# Antibody binding to a bacterial antibiotic biosynthesis monooxygenase

Target monooxygenase: MILRSWHGVVPSRLGDAFDLYFRKVVIDEIEDLPGNLGVFFRLETQGEFTHIFLITYWDCWASIRRFAGANAHMAVTYPDDLKYELISDPIVLHQECLTIQPWYGES

Starting antibody Fv: VH: EVQLVQSGAEVKKPGSSVKVSCKASGYNIIYNNMHWVRQAPGQGLEWIGEIDPDDGETKYNQKFKDRATLTVDKSTSTAYMELSSLRSEDTAVYYCARGGNTRRRAYFAVWGQGTLVTVSS VL: DIQMTQSPSSVSASVGDRVTITCKASQSISIYLAWYQQKPGKSPKLLIYKVGRLASGVPSRFSDSGSGTDFTLTISSLQPEDFATYFCQQAYSSPWTFGGGTKVEIK

Computed backbone of the complex, before any changes:
Amino acid sequence: MILRSWHGVVPSRLGDAFDLYFRKVVIDEIEDLPGNLGVFFRLETQGEFTHIFLITYWDCWASIRRFAGANAHMAVTYPDDLKYELISDPIVLHQECLTIQPWYGES
Amino acid sequence: EVQLVQSGAEVKKPGSSVKVSCKASGYNIIYNNMHWVRQAPGQGLEWIGEIDPDDGETKYNQKFKDRATLTVDKSTSTAYMELSSLRSEDTAVYYCARGGNTRRRAYFAVWGQGTLVTVSS
Amino acid sequence: DIQMTQSPSSVSASVGDRVTITCKASQSISIYLAWYQQKPGKSPKLLIYKVGRLASGVPSRFSDSGSGTDFTLTISSLQPEDFATYFCQQAYSSPWTFGGGTKVEIK
Repeated sequence: MILRSWHGVVPSRLGDAFDLYFRKVVIDEIEDLPGNLGVFFRLETQGEFTHIFLITYWDCWASIRRFAGANAHMAVTYPDDLKYELISDPIVLHQECLTIQPWYGES
Repeated sequence: EVQLVQSGAEVKKPGSSVKVSCKASGYNIIYNNMHWVRQAPGQGLEWIGEIDPDDGETKYNQKFKDRATLTVDKSTSTAYMELSSLRSEDTAVYYCARGGNTRRRAYFAVWGQGTLVTVSS
Repeated sequence: DIQMTQSPSSVSASVGDRVTITCKASQSISIYLAWYQQKPGKSPKLLIYKVGRLASGVPSRFSDSGSGTDFTLTISSLQPEDFATYFCQQAYSSPWTFGGGTKVEIK
């Protein structure tokens, strides 16, 4: 399981509009993709800027590369991001995650 | 906590209409499509239709297209399903259910408690 | 419309048994399938979606497999609380359609 972490910033005056756009365009696509295991995101307003934190979970690198392309460590850009004055981190973090197996007894 | 709370059971005569409400809480209703599904006694599940609460766009199962009307009141976070020209075979439990994060597919992780609609003479 | 055919219509099993339920689609639905559990007098509960994704709070004794037209739900070790009716549902295209259900009885 691979965790992919991204961060971006929009002006707070556009935060609510960006939240709706992000859910209807970006989350809508990612949640549908084969190999995506989950999506978590949060918007956090800090004064005049609203920060976006996106964490996606993937089964393997091949699934990530189908989404992000050959330069998988680069952030994916969407055409309408500019309408919201998005400042995106250009690089995403990937972490291989081990699942802690729940104990099911001694069988 | 995300919840969908439906209106109470109804008894209707054939030829009349019923309007079932579904109040959402614990999330902003505009982010997910609202679906309606029914289950006749001892029967399986049947999808009626869905509505995008943001713009009011609807899709209906063709079986119900001429009799079902889905609406949303965003100000009260309440979805409505109206079924007209009721018949005895419309006797069922009617559920509202929230769609997932994608609108391209339909996965129902949150359901209302159900509303029994009984159609009898 | 895509028809979903479940089998068996009912199964009697003991606590600890492995239970397998099958679901067949009338055309390919790729991996876009959901499984639900329904107990008498209650709403359906989502178990698994998009083949392999357990819904929140669902025990790992539930798993599924398949792609295309043939799908399987497995309960690896049946528990007393697993007495219920199980439904598959295709999520590939509207109208969203359900299987006829499989009643699991514990004996």

The site spans a helical stretch from target Asp19 to Asp32, the following loop and strand residue Leu37. Numbering is sequential along each chain, with antibody residues marked heavy or light. All structures and outcomes here are computed predictions, not measurements.

## The edges of the site

Trial 1. Light Tyr92, in CDR-L3, has no lasting target contact. Is binding tighter, looser or the same with light p.Tyr92Asp?

Result: Predicted tighter, and this variant becomes the parent, the running best on which trials build. Aspartate makes no lasting contact either, so the contacts leave the gain unexplained.

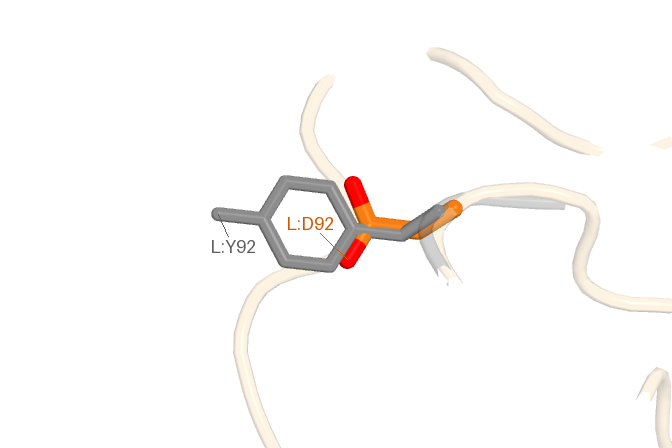
Light p.Tyr92Asp, old side chain gray and new orange, with no target residue (blue in other close-ups) near enough to draw. Throughout, dashed lines are the polar contacts of just the one model drawn; the text goes by what most predictions agree on, which may be fewer bonds.

Trial 2. Heavy Tyr31, in CDR-H1, hydrogen-bonds to target Asp19 and rests against it and Arg23. Light Tyr32, in CDR-L1, hydrogen-bonds to the backbone of target Asp32. Would you expect heavy p.Tyr31Ser + light p.Tyr32Lys to destabilise the complex?

Result: Yes, it is predicted to be greatly destabilised, and the parent stays. No reliable binding arrangement emerges. Losing either tyrosine could be responsible.

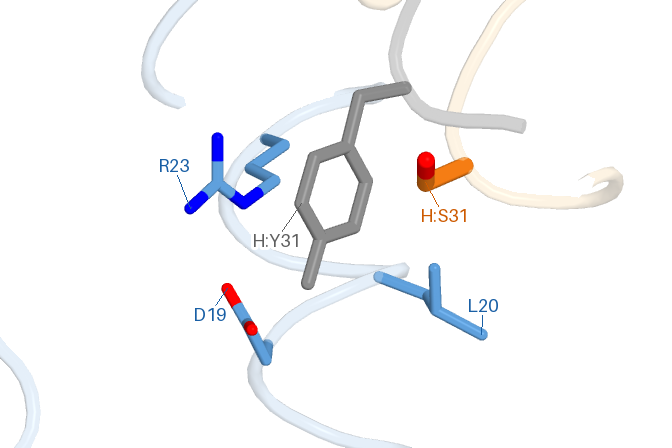
Heavy p.Tyr31Ser beside target Asp19, Leu20 and Arg23.

Trial 3. Heavy Ile30, in CDR-H1, lies against target Leu20. What happens to binding with heavy p.Ile30Leu?

Result: Predicted binding improves, giving a new parent. Leucine also meets target Leu20, and its different branching may fit that hydrophobic surface better.

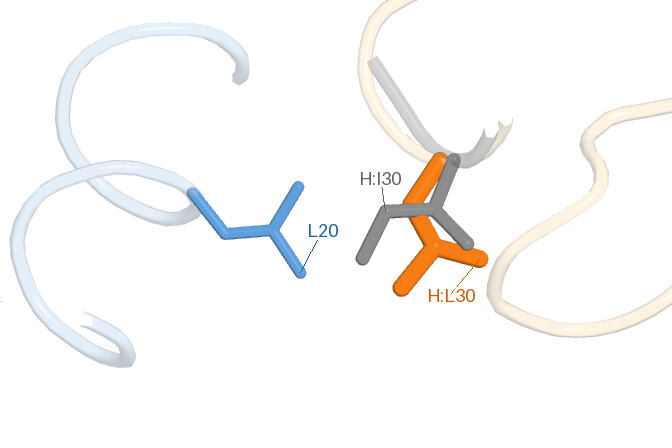
Heavy p.Ile30Leu beside target Leu20.

Trial 4. Light Lys50, in CDR-L2, hydrogen-bonds to the target backbone at Glu31, Leu33 and Asn36. Does light p.Lys50His affect binding?

Result: It seems to: modelled binding weakens, and the parent stays. Histidine only grazes target Glu31, and light Arg53 loses its hold on target Glu31 and Leu37. Lysine's reach and positive charge probably suit the backbone carbonyls where the helix ends.

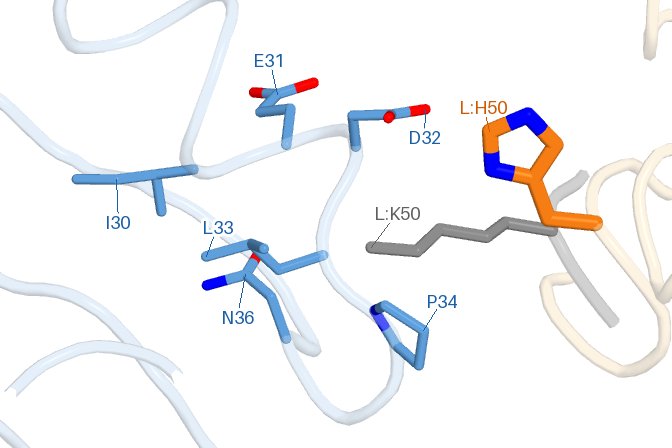
Light p.Lys50His beside target Glu31, Leu33 and Asn36.

## Along the helix and into the strand

Trial 5. Heavy Tyr31 contacts target Asp19 and Arg23. Heavy Arg103, in CDR-H3, lies against the like-charged target Lys24 and hydrogen-bonds through its own backbone to target Asp28. Which way does affinity move with heavy p.Tyr31Phe + heavy p.Arg103Tyr?

Result: Sharply downward in the prediction, so neither is kept. Phenylalanine touches target Asp19, Leu20 and Arg23 without the hydrogen bond. The new tyrosine meets target Lys24 and Asp28 and retains the backbone bond. Nearby, heavy Leu30 leaves target Leu20, and heavy Thr102 loses part of its grip on target Asp28. These losses may matter, but this trial cannot separate the mutations.

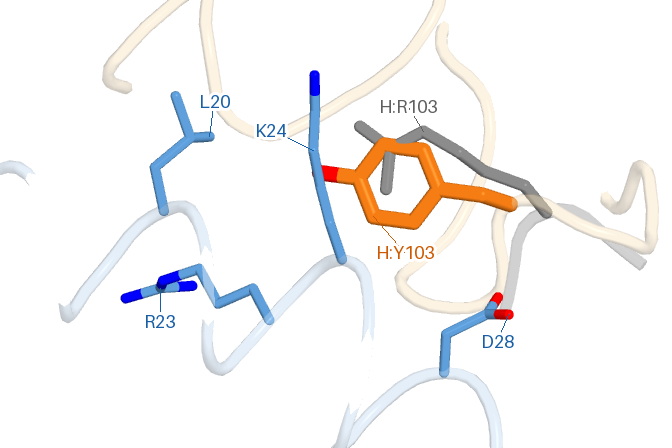
Heavy p.Arg103Tyr beside target Leu20, Arg23, Lys24 and Asp28.

Trial 6. Heavy Tyr31 offers target Asp19 and Arg23 a ring with a hydroxyl. What is your verdict on heavy p.Tyr31Gln: tighter, looser or the same?

Result: Predicted far looser, and the parent stays. The antibody cannot be placed with confidence. Glutamine can hydrogen-bond, so the missing aromatic ring is the likelier problem.

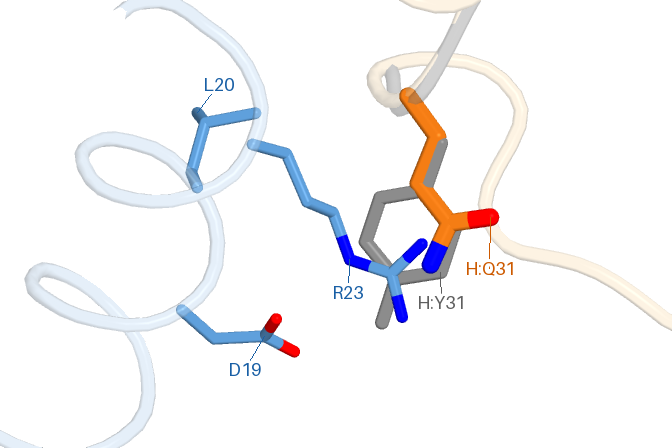
Heavy p.Tyr31Gln laid onto the parent's pose, beside target Asp19, Leu20 and Arg23.

Trial 7. Heavy Leu30 touches target Leu20. Light Arg53, in CDR-L2, forms a salt bridge with target Glu31 and leans on Leu37. Would you expect heavy p.Leu30Gly + light p.Arg53Pro to destabilise the complex?

Result: Yes, the modelled complex is destabilised, and the pair is dropped. Glycine scarcely reaches target Leu20, while proline keeps the Leu37 contact without the salt bridge. Lost packing or altered loop shape could contribute.

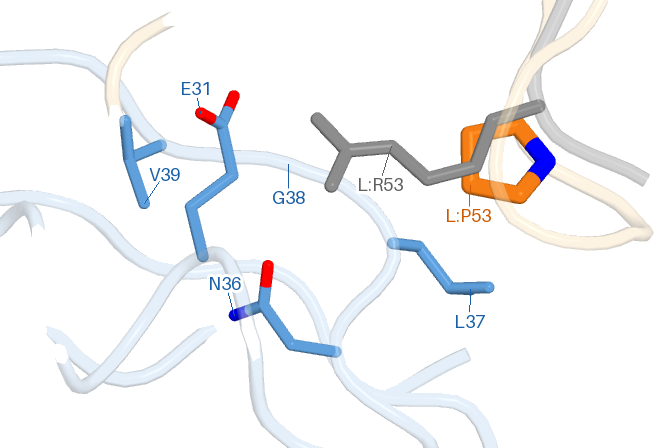
Light p.Arg53Pro beside target Glu31, Asn36 and Leu37.

Trial 8. Heavy Asp54, in CDR-H2, forms a salt bridge with target Lys24. What happens to binding with heavy p.Asp54Glu?

Result: Predicted binding is roughly unchanged, and the parent stays. Glutamate makes the same bridge, suggesting that the flexible lysine accommodates either length of acid.

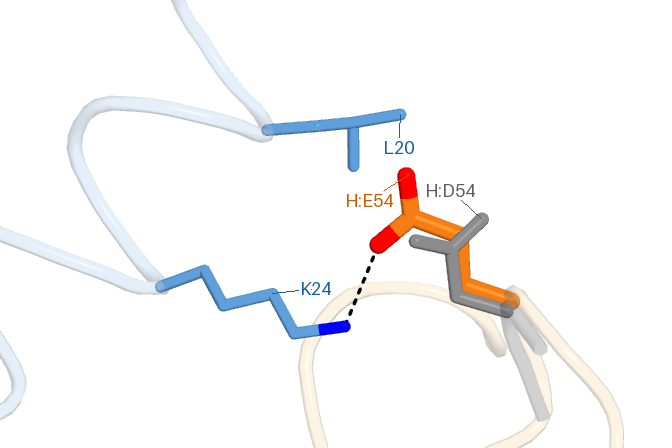
Heavy p.Asp54Glu beside target Leu20 and Lys24.

Trial 9. Heavy Thr102, in CDR-H3, hydrogen-bonds to the side chain and backbone of target Asp28 and nestles against Asp28, Glu31 and Asp32. Does heavy p.Thr102His affect binding?

Result: It seems to: computed binding weakens greatly, so threonine stays. Histidine still touches target Glu31 and Asp32 but loses Asp28. A bulky ring probably cannot reproduce the small hydroxyl side chain's bonding geometry.

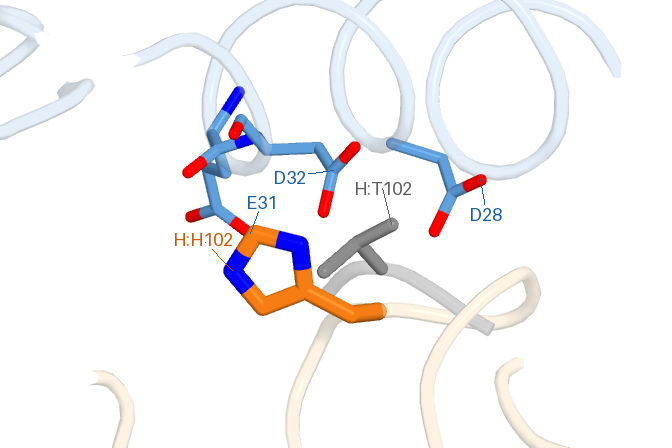
Heavy p.Thr102His beside target Asp28, Glu31 and Asp32.

## Around the light-chain side

Trial 10. Light Ile29, in CDR-L1, makes no persistent target contact. Which way does affinity move with light p.Ile29Val?

Result: Predicted affinity stays about where it was, and the parent is retained. Valine also lacks a persistent contact, and this conservative change probably preserves the loop.

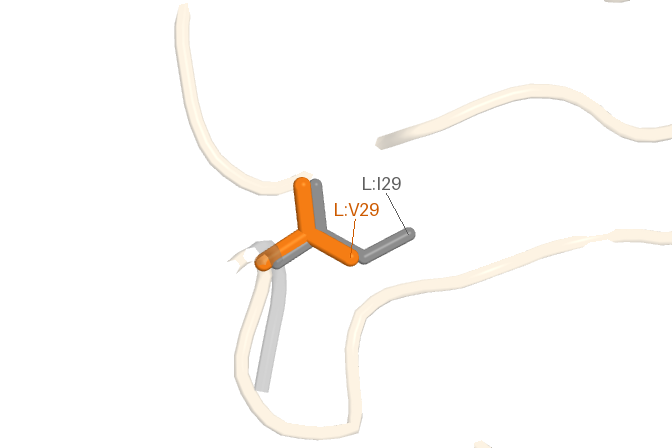
Light p.Ile29Val, with no target residue near enough to draw.

Trial 11. Heavy Phe108, in CDR-H3, has no lasting target contact, while light Arg53 pairs with target Glu31 and touches Leu37. Is binding tighter, looser or the same with heavy p.Phe108Leu + light p.Arg53Leu?

Result: Predicted tighter, and both mutations enter the parent. Light Leu53 rests on target Leu37 without the salt bridge, and heavy Leu108 still has no lasting contact. Heavy Asn101 gains packing against target Ile27 and a hydrogen bond to Glu31, as it also does in the unfavorable trial 7. Hydrophobic pairing or a subtle CDR-H3 adjustment may help, but neither mutation can take sole credit.

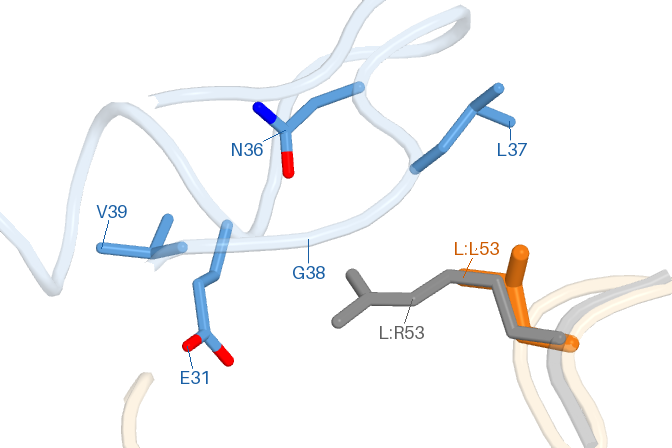
Light p.Arg53Leu beside target Glu31, Asn36 and Leu37.

## The heavy-chain loops on the helix

Trial 12. Heavy Asp55, in CDR-H2, just brushes target Lys24, and heavy Arg103 contacts target Lys24 and Asp28. Would you expect heavy p.Asp55Trp + heavy p.Arg103Lys to destabilise the complex?

Result: Yes, severe destabilisation is predicted, and the parent stays. No dependable bound structure is found. Added bulk, a lost acid or arginine's missing guanidinium group could each be responsible.

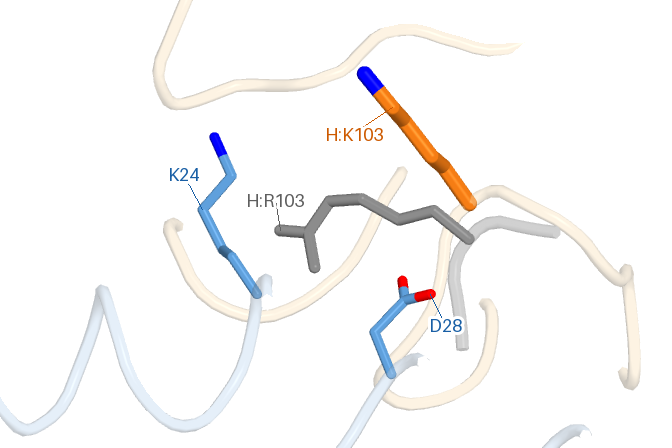
Heavy p.Arg103Lys laid onto the parent's pose, beside target Lys24 and Asp28.

Trial 13. Heavy Tyr31 meets target Asp19 and Arg23, and heavy Arg105, in CDR-H3, forms a salt bridge with target Asp32. What happens to binding with heavy p.Tyr31Gln + heavy p.Arg105Gly?

Result: Predicted binding gets much weaker, and both are dropped. The antibody's placement is uncertain. Glutamine alone is damaging in trial 6, so this says little about the glycine.

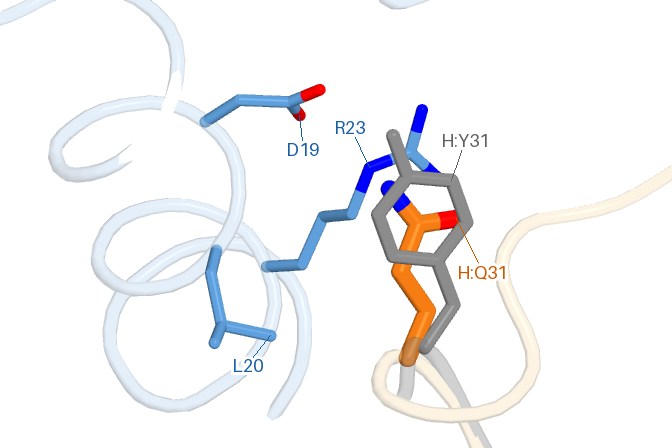
Heavy p.Tyr31Gln laid onto the parent's pose, beside target Asp19, Leu20 and Arg23.

Trial 14. Heavy Arg105 pairs with target Asp32. Does heavy p.Arg105Tyr affect binding?

Result: It seems to: modelled binding weakens greatly, so arginine stays. No convincing complex emerges, suggesting that a neutral ring cannot replace a positive charge against this acidic patch.

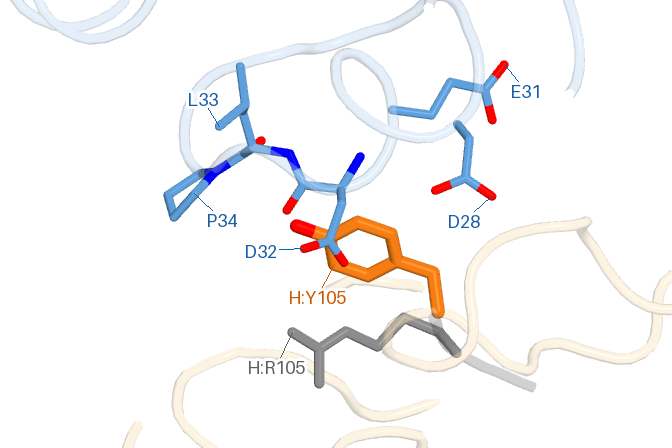
Heavy p.Arg105Tyr laid onto the parent's pose, beside target Asp28, Glu31 and Asp32.

Trial 15. Heavy Tyr31 hydrogen-bonds to target Asp19 and lies against it and Arg23. Which way does affinity move with heavy p.Tyr31Phe alone?

Result: Essentially nowhere in the prediction, and the parent stays. Phenylalanine loses the hydrogen bond but touches target Asp19, Leu20 and Arg23, so the ring appears to matter more than the hydroxyl. This points to heavy p.Arg103Tyr as the likely problem in trial 5, although the parent there differs.

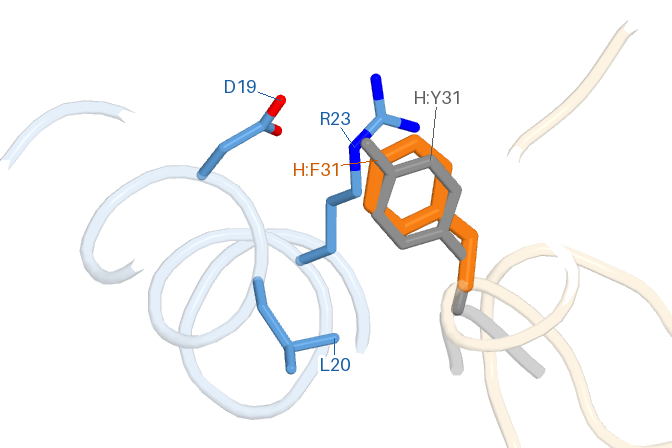
Heavy p.Tyr31Phe beside target Asp19, Leu20 and Arg23.

## The whole interface

The best design carries heavy p.Ile30Leu + heavy p.Phe108Leu + light p.Arg53Leu + light p.Tyr92Asp. It is predicted to bind far better than the start, with a confidently modelled interface.

Final sequence: VH: EVQLVQSGAEVKKPGSSVKVSCKASGYNILYNNMHWVRQAPGQGLEWIGEIDPDDGETKYNQKFKDRATLTVDKSTSTAYMELSSLRSEDTAVYYCARGGNTRRRAYLAVWGQGTLVTVSS VL: DIQMTQSPSSVSASVGDRVTITCKASQSISIYLAWYQQKPGKSPKLLIYKVGLLASGVPSRFSDSGSGTDFTLTISSLQPEDFATYFCQQADSSPWTFGGGTKVEIK

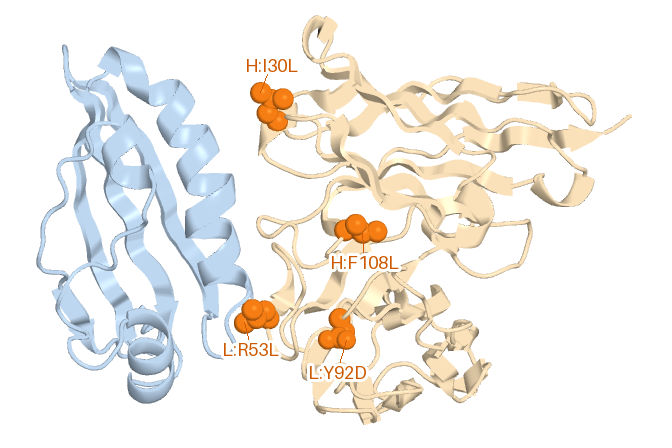
The final complex, target pale blue and antibody pale orange, with side chains that differ from the start as orange spheres.

Against the acidic patch at target Asp28 and Asp32, the predictions favor a small hydroxyl side chain at heavy 102 and arginine at heavy 105. Heavy Arg104 also bridges to target Asp28, and heavy Asp52 to target Lys24, though neither is varied. Either acid serves at heavy 54.

Near target Asp19, Leu20 and Arg23, they favor leucine at heavy 30 and an aromatic ring at heavy 31. At the other end, lysine at light 50 suits the target backbone, and light 53 can meet target Leu37 with leucine and forgo its salt bridge, at least alongside heavy Leu108.

They disfavor removing the ring at heavy 31, histidine at heavy 102 or light 50, and tyrosine at heavy 105. Replacing heavy Arg103 also looks risky, though that evidence comes only from paired mutations.